Antibody variants against an immunity protein 40 domain-containing protein

The target is an immunity protein 40 domain-containing protein from Moraxellaceae, or possibly one domain of it: MPIELIQDFFVLCNDEKILILGGDIYEKLQDGQFVATYDNWYYEGYNFSESIEMANIYLNKLNEENLYVSFILNN

The starting antibody Fv, with its heavy (H:) and light (L:) chains each numbered sequentially: VH: EVQLVQSGAEVKKPGESLKISCKGSGYTRNNVPVGWVRQMPGKGLEWMGIIKPYDGDTRYSPSFQGQVTISADKSITTAYLQWSSLKASDTAMYYCARNDPLGYFAYWGQGTLVTVSS VL: DIVMTQTPLSSPVTLGQPASISCRSSQSFQRRSGYNGLSWLQQRPGQPPRLLIYDASDRASGVPDRFSGSGAGTDFTLKISRVEAEDVGVYYCMQKFRLPRTFGGGTKVEIK

All structures and outcomes here are computed predictions, with no experimental check behind them.

What does H:Leu102→Phe do to the starting design? Computed binding stays about level, so the start remains the template, the design that each round modifies and only an improvement displaces. In CDR-H3, leucine rests against the target's Tyr58, and phenylalanine also reaches its Met54. Contacts with target Asp24 and Glu27 are lost elsewhere, which may cancel that gain.

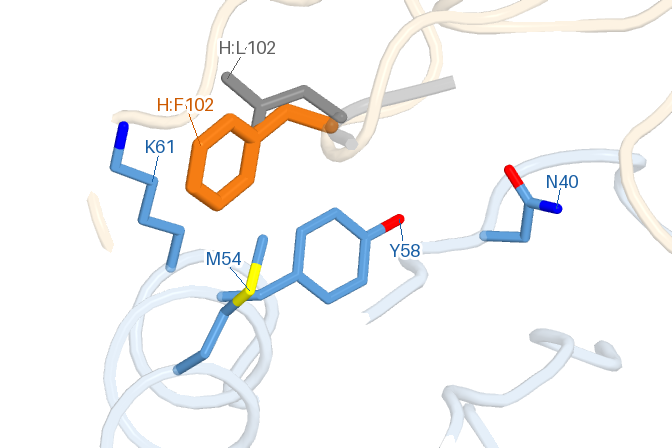
H:Leu102→Phe, with the old side chain gray, the new one orange and target Asn40, Met54, Tyr58 and Lys61 blue. These views use one predicted model apiece and draw its polar contacts as dashes; the discussion ignores those that don't recur across predictions.

How does L:Tyr35→Phe fare? Computed binding hardly moves. This CDR-L1 tyrosine hydrogen-bonds to target Asp39 and lies against Leu62. Phenylalanine lacks the hydroxyl and keeps no lasting contact, suggesting that both interactions are dispensable.

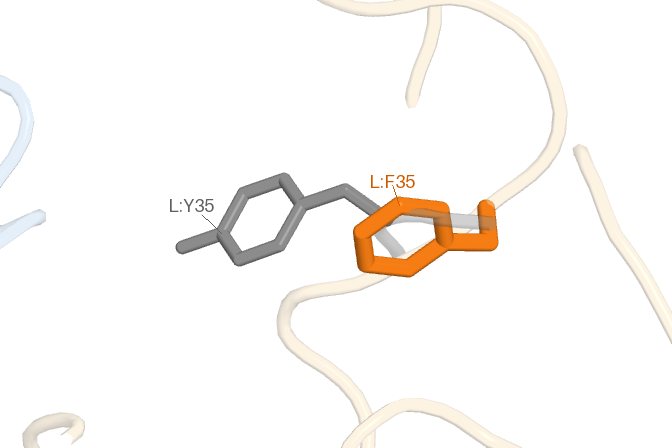
L:Tyr35→Phe, with the old binder laid onto the new pose and no target residue near enough to draw.

What follows from H:Lys52→Tyr? Computed binding goes down. The CDR-H2 lysine lies against target Asp24 and forms a salt bridge with it, whereas the tyrosine variant cannot be placed reliably on the target. Either the lost positive charge or the ring's bulk could be responsible.

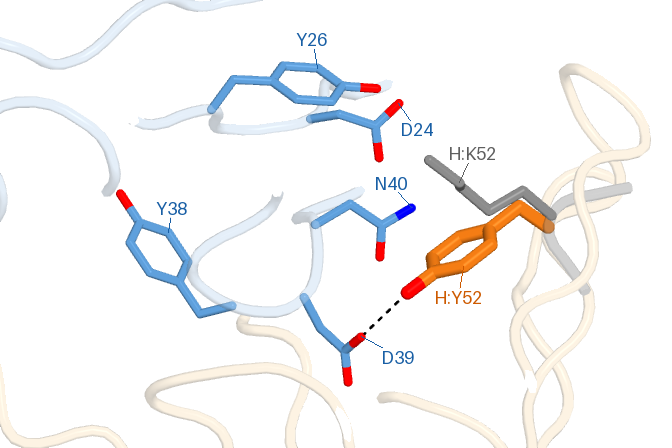
H:Lys52→Tyr near target Asp24, Tyr26 and Tyr38.

And the combination H:Asn31→Met + H:Lys52→Tyr? Again computed binding goes down. In CDR-H1, H:Asn31 only grazes target Leu21, Tyr42 and Tyr43, while H:Lys52 pairs with Asp24. The double variant has no dependable pose, but the tyrosine does that alone, so methionine's effect is unknown.

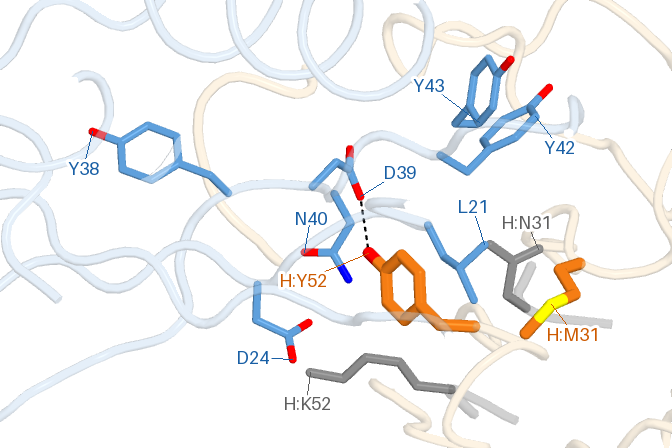
H:Asn31→Met + H:Lys52→Tyr, with target residues including Leu21, Asp24 and Tyr42.

Does L:Lys96→Tyr make a difference? Computed binding is essentially unchanged. A salt bridge from CDR-L3 to target Asp39 gives way to a glancing touch, so that charge pair seems to add little.

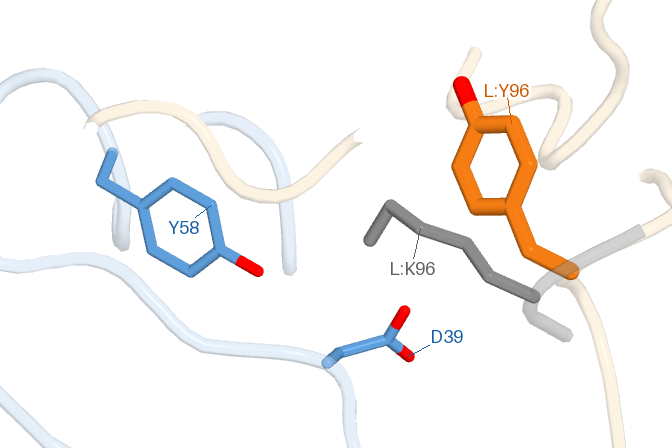
L:Lys96→Tyr beside target Asp39 and Tyr58.

What happens with L:Leu99→Ser? Computed binding holds steady. The CDR-L3 leucine leans on target Tyr38, while the small, polar serine just brushes Ala36. Heavy-chain contacts with target Asp24, Ile72 and Tyr58 are lost too, and the contacts do not explain why this costs so little.

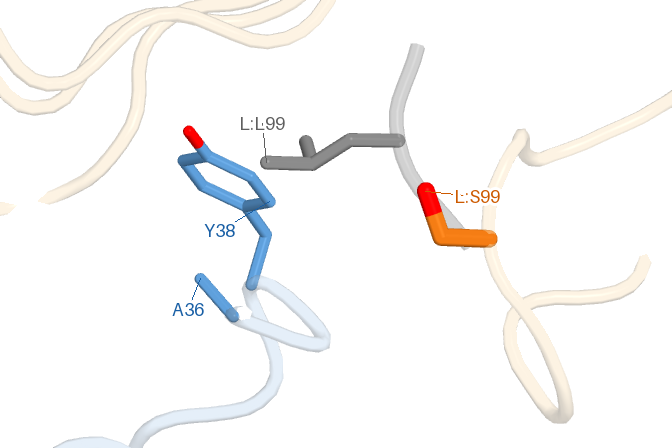
L:Leu99→Ser with target Ala36 and Tyr38.

Where does H:Tyr104→Glu lead? Computed binding goes up, and this variant becomes the template. The CDR-H3 tyrosine has no stable target contact, whereas glutamate just reaches target Lys61, whose opposite charge may attract it. The benefit could also be indirect: H:Arg29 gains contact with target Tyr42, and H:Asp57 and H:Arg59 with Tyr38, although H:Tyr54 and H:Leu102 lose contacts.

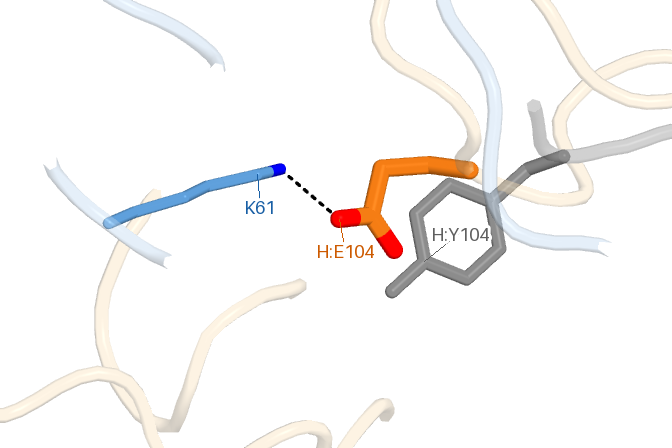
H:Tyr104→Glu near target Lys61.

What comes of H:Thr28→Arg + H:Val32→Phe? This CDR-H1 pair sends computed binding down. Arginine keeps the backbone hydrogen bond to target Glu44 and trades threonine's side-chain bond for packing there and contacts with Tyr46. Phenylalanine meets target Tyr42 as valine does, but H:Arg29 loses its hold on that ring. Crowding is plausible, though neither replacement can be blamed individually.

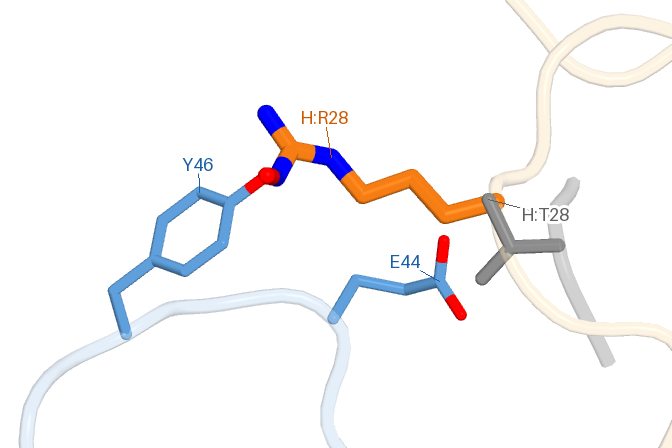
H:Thr28→Arg with target Glu44 and Tyr46.

How about H:Val32→Tyr alone? Computed binding goes down sharply. Valine sits against target Tyr42, and with tyrosine there is no trustworthy pose. Together with the previous round, this suggests a space better suited to a compact side chain than to an aromatic ring.

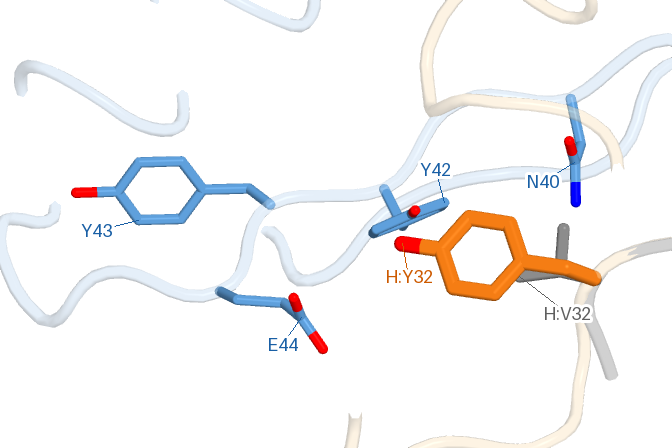
H:Val32→Tyr laid onto the earlier design's pose, with target Asn40, Tyr42, Tyr43 and Glu44.

What is the effect of H:Asp57→Trp? It brings computed binding down. The CDR-H2 aspartate touches and hydrogen-bonds to target Tyr38, while tryptophan settles on Ala36 and the pose shifts. Some contacts appear elsewhere, but H:Pro33 leaves target Tyr38 and Asn40, and H:Arg29 leaves Tyr42. The large ring probably does not fit the original arrangement.

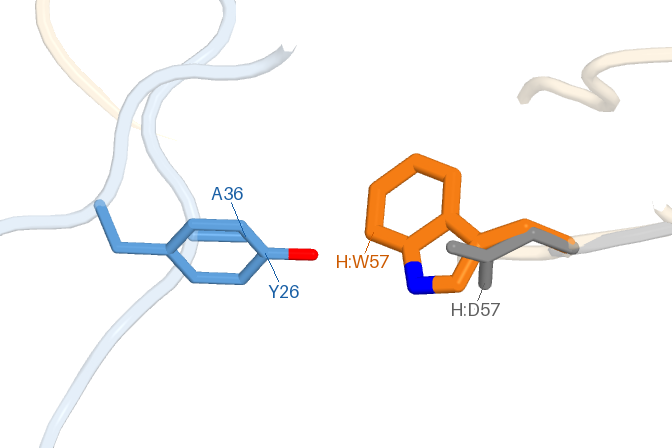
H:Asp57→Trp, with the old binder laid onto the new pose beside target Tyr26 and Ala36.

And H:Asp57→Glu at the same position? Computed binding is about the same, so aspartate stays. Glutamate holds target Tyr38 through a backbone hydrogen bond in place of aspartate's contacts. A modest acidic residue that stays with Tyr38 appears to be tolerated.

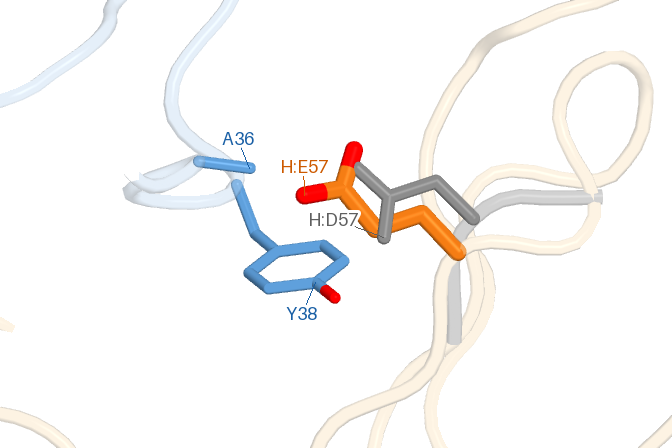
H:Asp57→Glu with target Ala36 and Tyr38.

How does the template respond to H:Pro33→Val? Computed binding goes up, and valine is carried forward. Proline contacts target Tyr38 and Asn40, valine only Tyr38. Nearby, however, H:Arg29 gains hydrogen bonds to the target backbone at Tyr43 and Gly45 and packing against Glu44. Removing proline's rigid ring may let CDR-H1 settle better. The salt bridge from H:Lys52 to target Asp24 disappears, so it seems not to be essential.

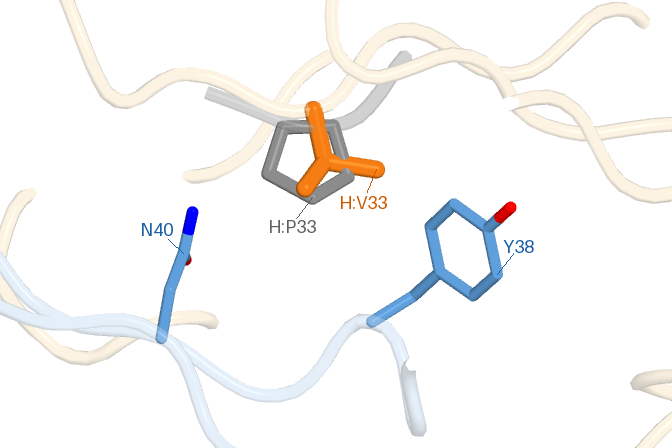
H:Pro33→Val beside target Tyr38 and Asn40.

What does H:Tyr54→Leu bring? There is no real change in computed binding, and the template stands. The CDR-H2 tyrosine has no persistent contact by now, and leucine only skims target Ile72. Hydrogen bonds appear elsewhere to target Tyr42 and Asn63, while one to Glu44 is lost.

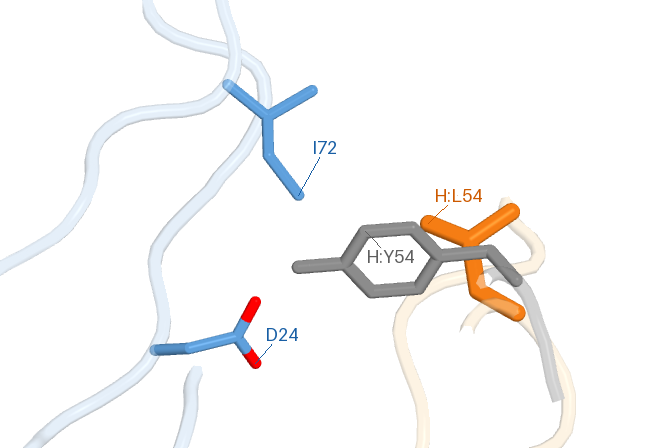
H:Tyr54→Leu near target Asp24 and Ile72.

What about H:Val33→Tyr + H:Pro101→Tyr? Computed binding goes down. H:Tyr33 keeps valine's contact with target Tyr38 and adds Asn40 and a hydrogen bond to Asp24. In CDR-H3, H:Tyr101 retains proline's packing and backbone bond with target Tyr42 and reaches Met54. H:Arg59 loses its backbone bond to Tyr38, but the contacts offer no clear explanation for the decline.

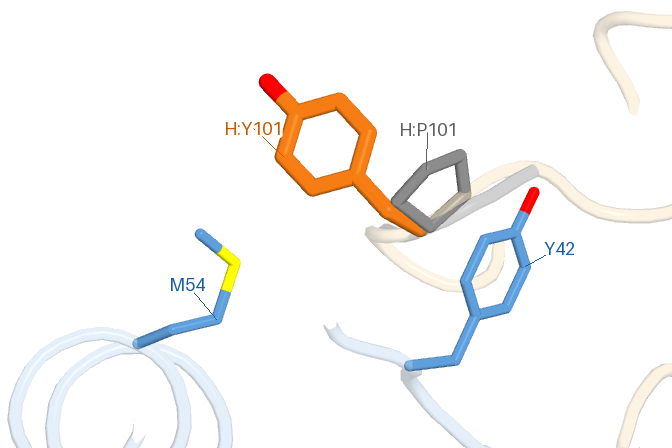
H:Pro101→Tyr with target Tyr42 and Met54.

How does H:Pro101→Ile do by itself? Here too computed binding goes down. Isoleucine preserves both interactions with target Tyr42 and adds Met54, while L:Arg31 loses contact with target Leu62. Both variants lacking this proline fare worse, so its rigidity may help hold the loop's backbone against Tyr42.

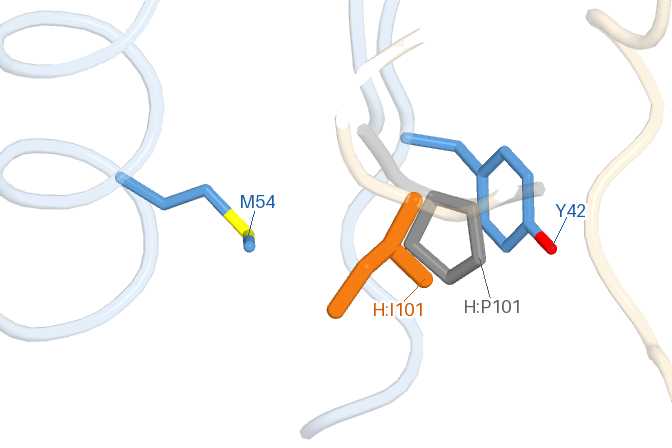
H:Pro101→Ile with target Tyr42 and Met54.

What results from H:Tyr54→Arg + L:Phe29→Leu? Computed binding goes up, and both replacements enter the template. Arginine's long side chain lies against target Ile72, where tyrosine has no steady contact. Neither residue at the CDR-L1 position engages the target, so any effect there is probably indirect. Heavy-chain contacts form with target Gly23, Glu44 and Met54, while L:Lys96 loses its salt bridge to Asp39. The credit cannot be assigned to either replacement alone.

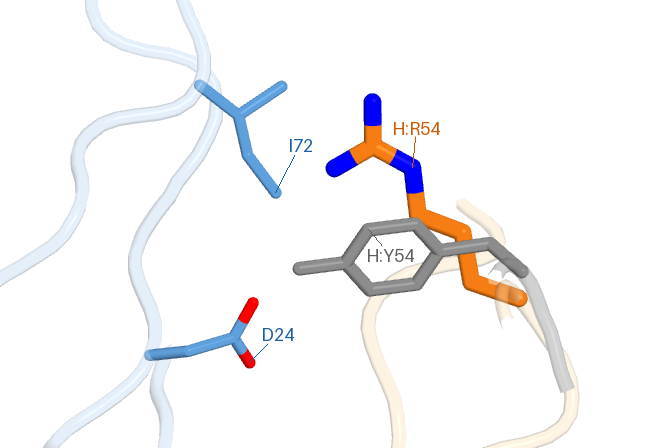
H:Tyr54→Arg near target Asp24 and Ile72.

Where does H:Asn99→Tyr + L:Tyr35→Gly leave the design? Computed binding goes down a long way. In CDR-H3, asparagine's hydrogen bond to target Asn40 is exchanged for packing against Tyr38 and Asn40 and bonds to Tyr38 and Tyr42. Glycine gives up L:Tyr35's contact with target Lys61, although L:Asp55 gains a salt bridge there, and H:Pro101 leaves target Met54. Bulk at a polar site, a looser CDR-L1, or both could be responsible.

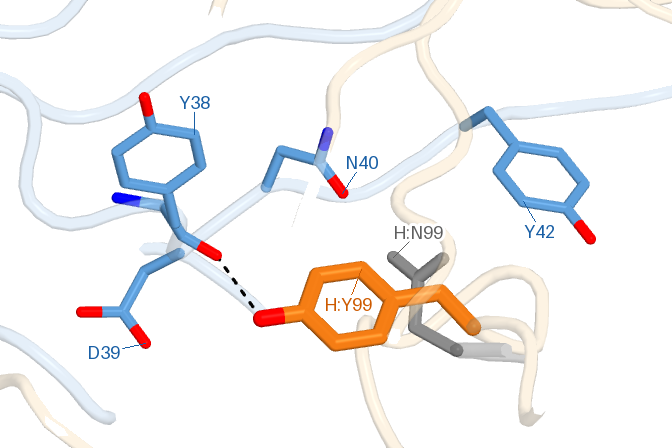
H:Asn99→Tyr among target Tyr38, Asp39, Asn40 and Tyr42.

What does H:Asp100→Tyr do? It takes computed binding down. Both residues make only faint contact with target Tyr42, so the contacts do not account for it. Aspartate might support the shape of CDR-H3.

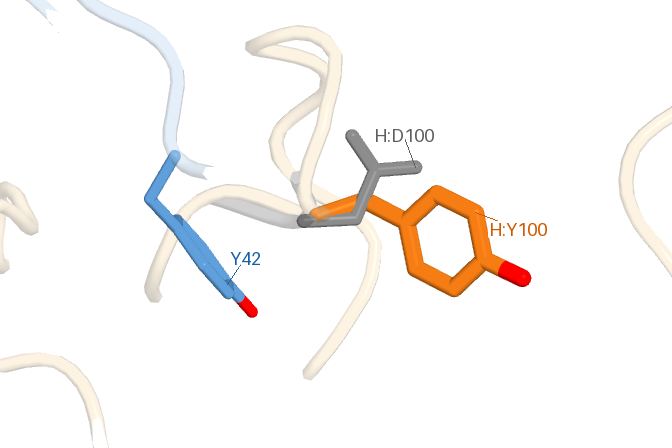
H:Asp100→Tyr beside target Tyr42.

Which design is best overall? It is the template carrying H:Pro33→Val + H:Tyr54→Arg + H:Tyr104→Glu + L:Phe29→Leu. Its computed binding is far above that of the start, and its interface is confidently predicted.

Its sequence is: VH: EVQLVQSGAEVKKPGESLKISCKGSGYTRNNVVVGWVRQMPGKGLEWMGIIKPRDGDTRYSPSFQGQVTISADKSITTAYLQWSSLKASDTAMYYCARNDPLGEFAYWGQGTLVTVSS VL: DIVMTQTPLSSPVTLGQPASISCRSSQSLQRRSGYNGLSWLQQRPGQPPRLLIYDASDRASGVPDRFSGSGAGTDFTLKISRVEAEDVGVYYCMQKFRLPRTFGGGTKVEIK

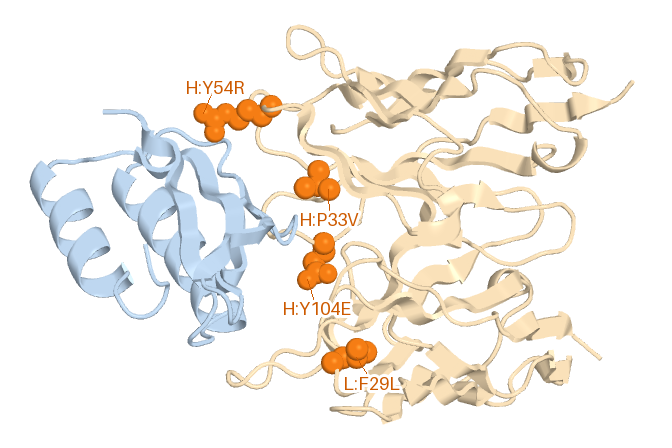
The whole final complex, with the target pale blue, the binder pale orange and side chains that differ from the start as orange spheres.

What does this target want from a binder? The predictions favor a heavy-chain grip on the target stretch from Tyr38 to Gly45. Target Tyr42 is held by H:Arg29, H:Arg98, a compact H:Val32 and a rigid H:Pro101. Target Tyr38 is surrounded by H:Ile50, H:Lys52, H:Arg59, L:Leu99 and H:Asp57, where glutamate also serves. Small polar residues supply hydrogen bonds, H:Thr28 to target Glu44 and H:Asn31 and H:Asn99 to Asn40, while CDR-L1 covers target Lys61, Leu62, Glu64 and Glu65.

Around this core, the predictions favor H:Val33 over proline, an acidic H:Glu104 near target Lys61, and H:Arg54 against target Ile72, tested only together with L:Leu29. They tolerate the single replacements tried at H:Leu102, L:Tyr35, L:Lys96 and L:Leu99. They disfavor giving up H:Pro101, putting large aromatics in place of H:Val32, H:Lys52, H:Asp57 or H:Asp100, and the pair H:Asn99→Tyr + L:Tyr35→Gly. On this surface, a bigger side chain that touches more of the target often fails to raise computed binding.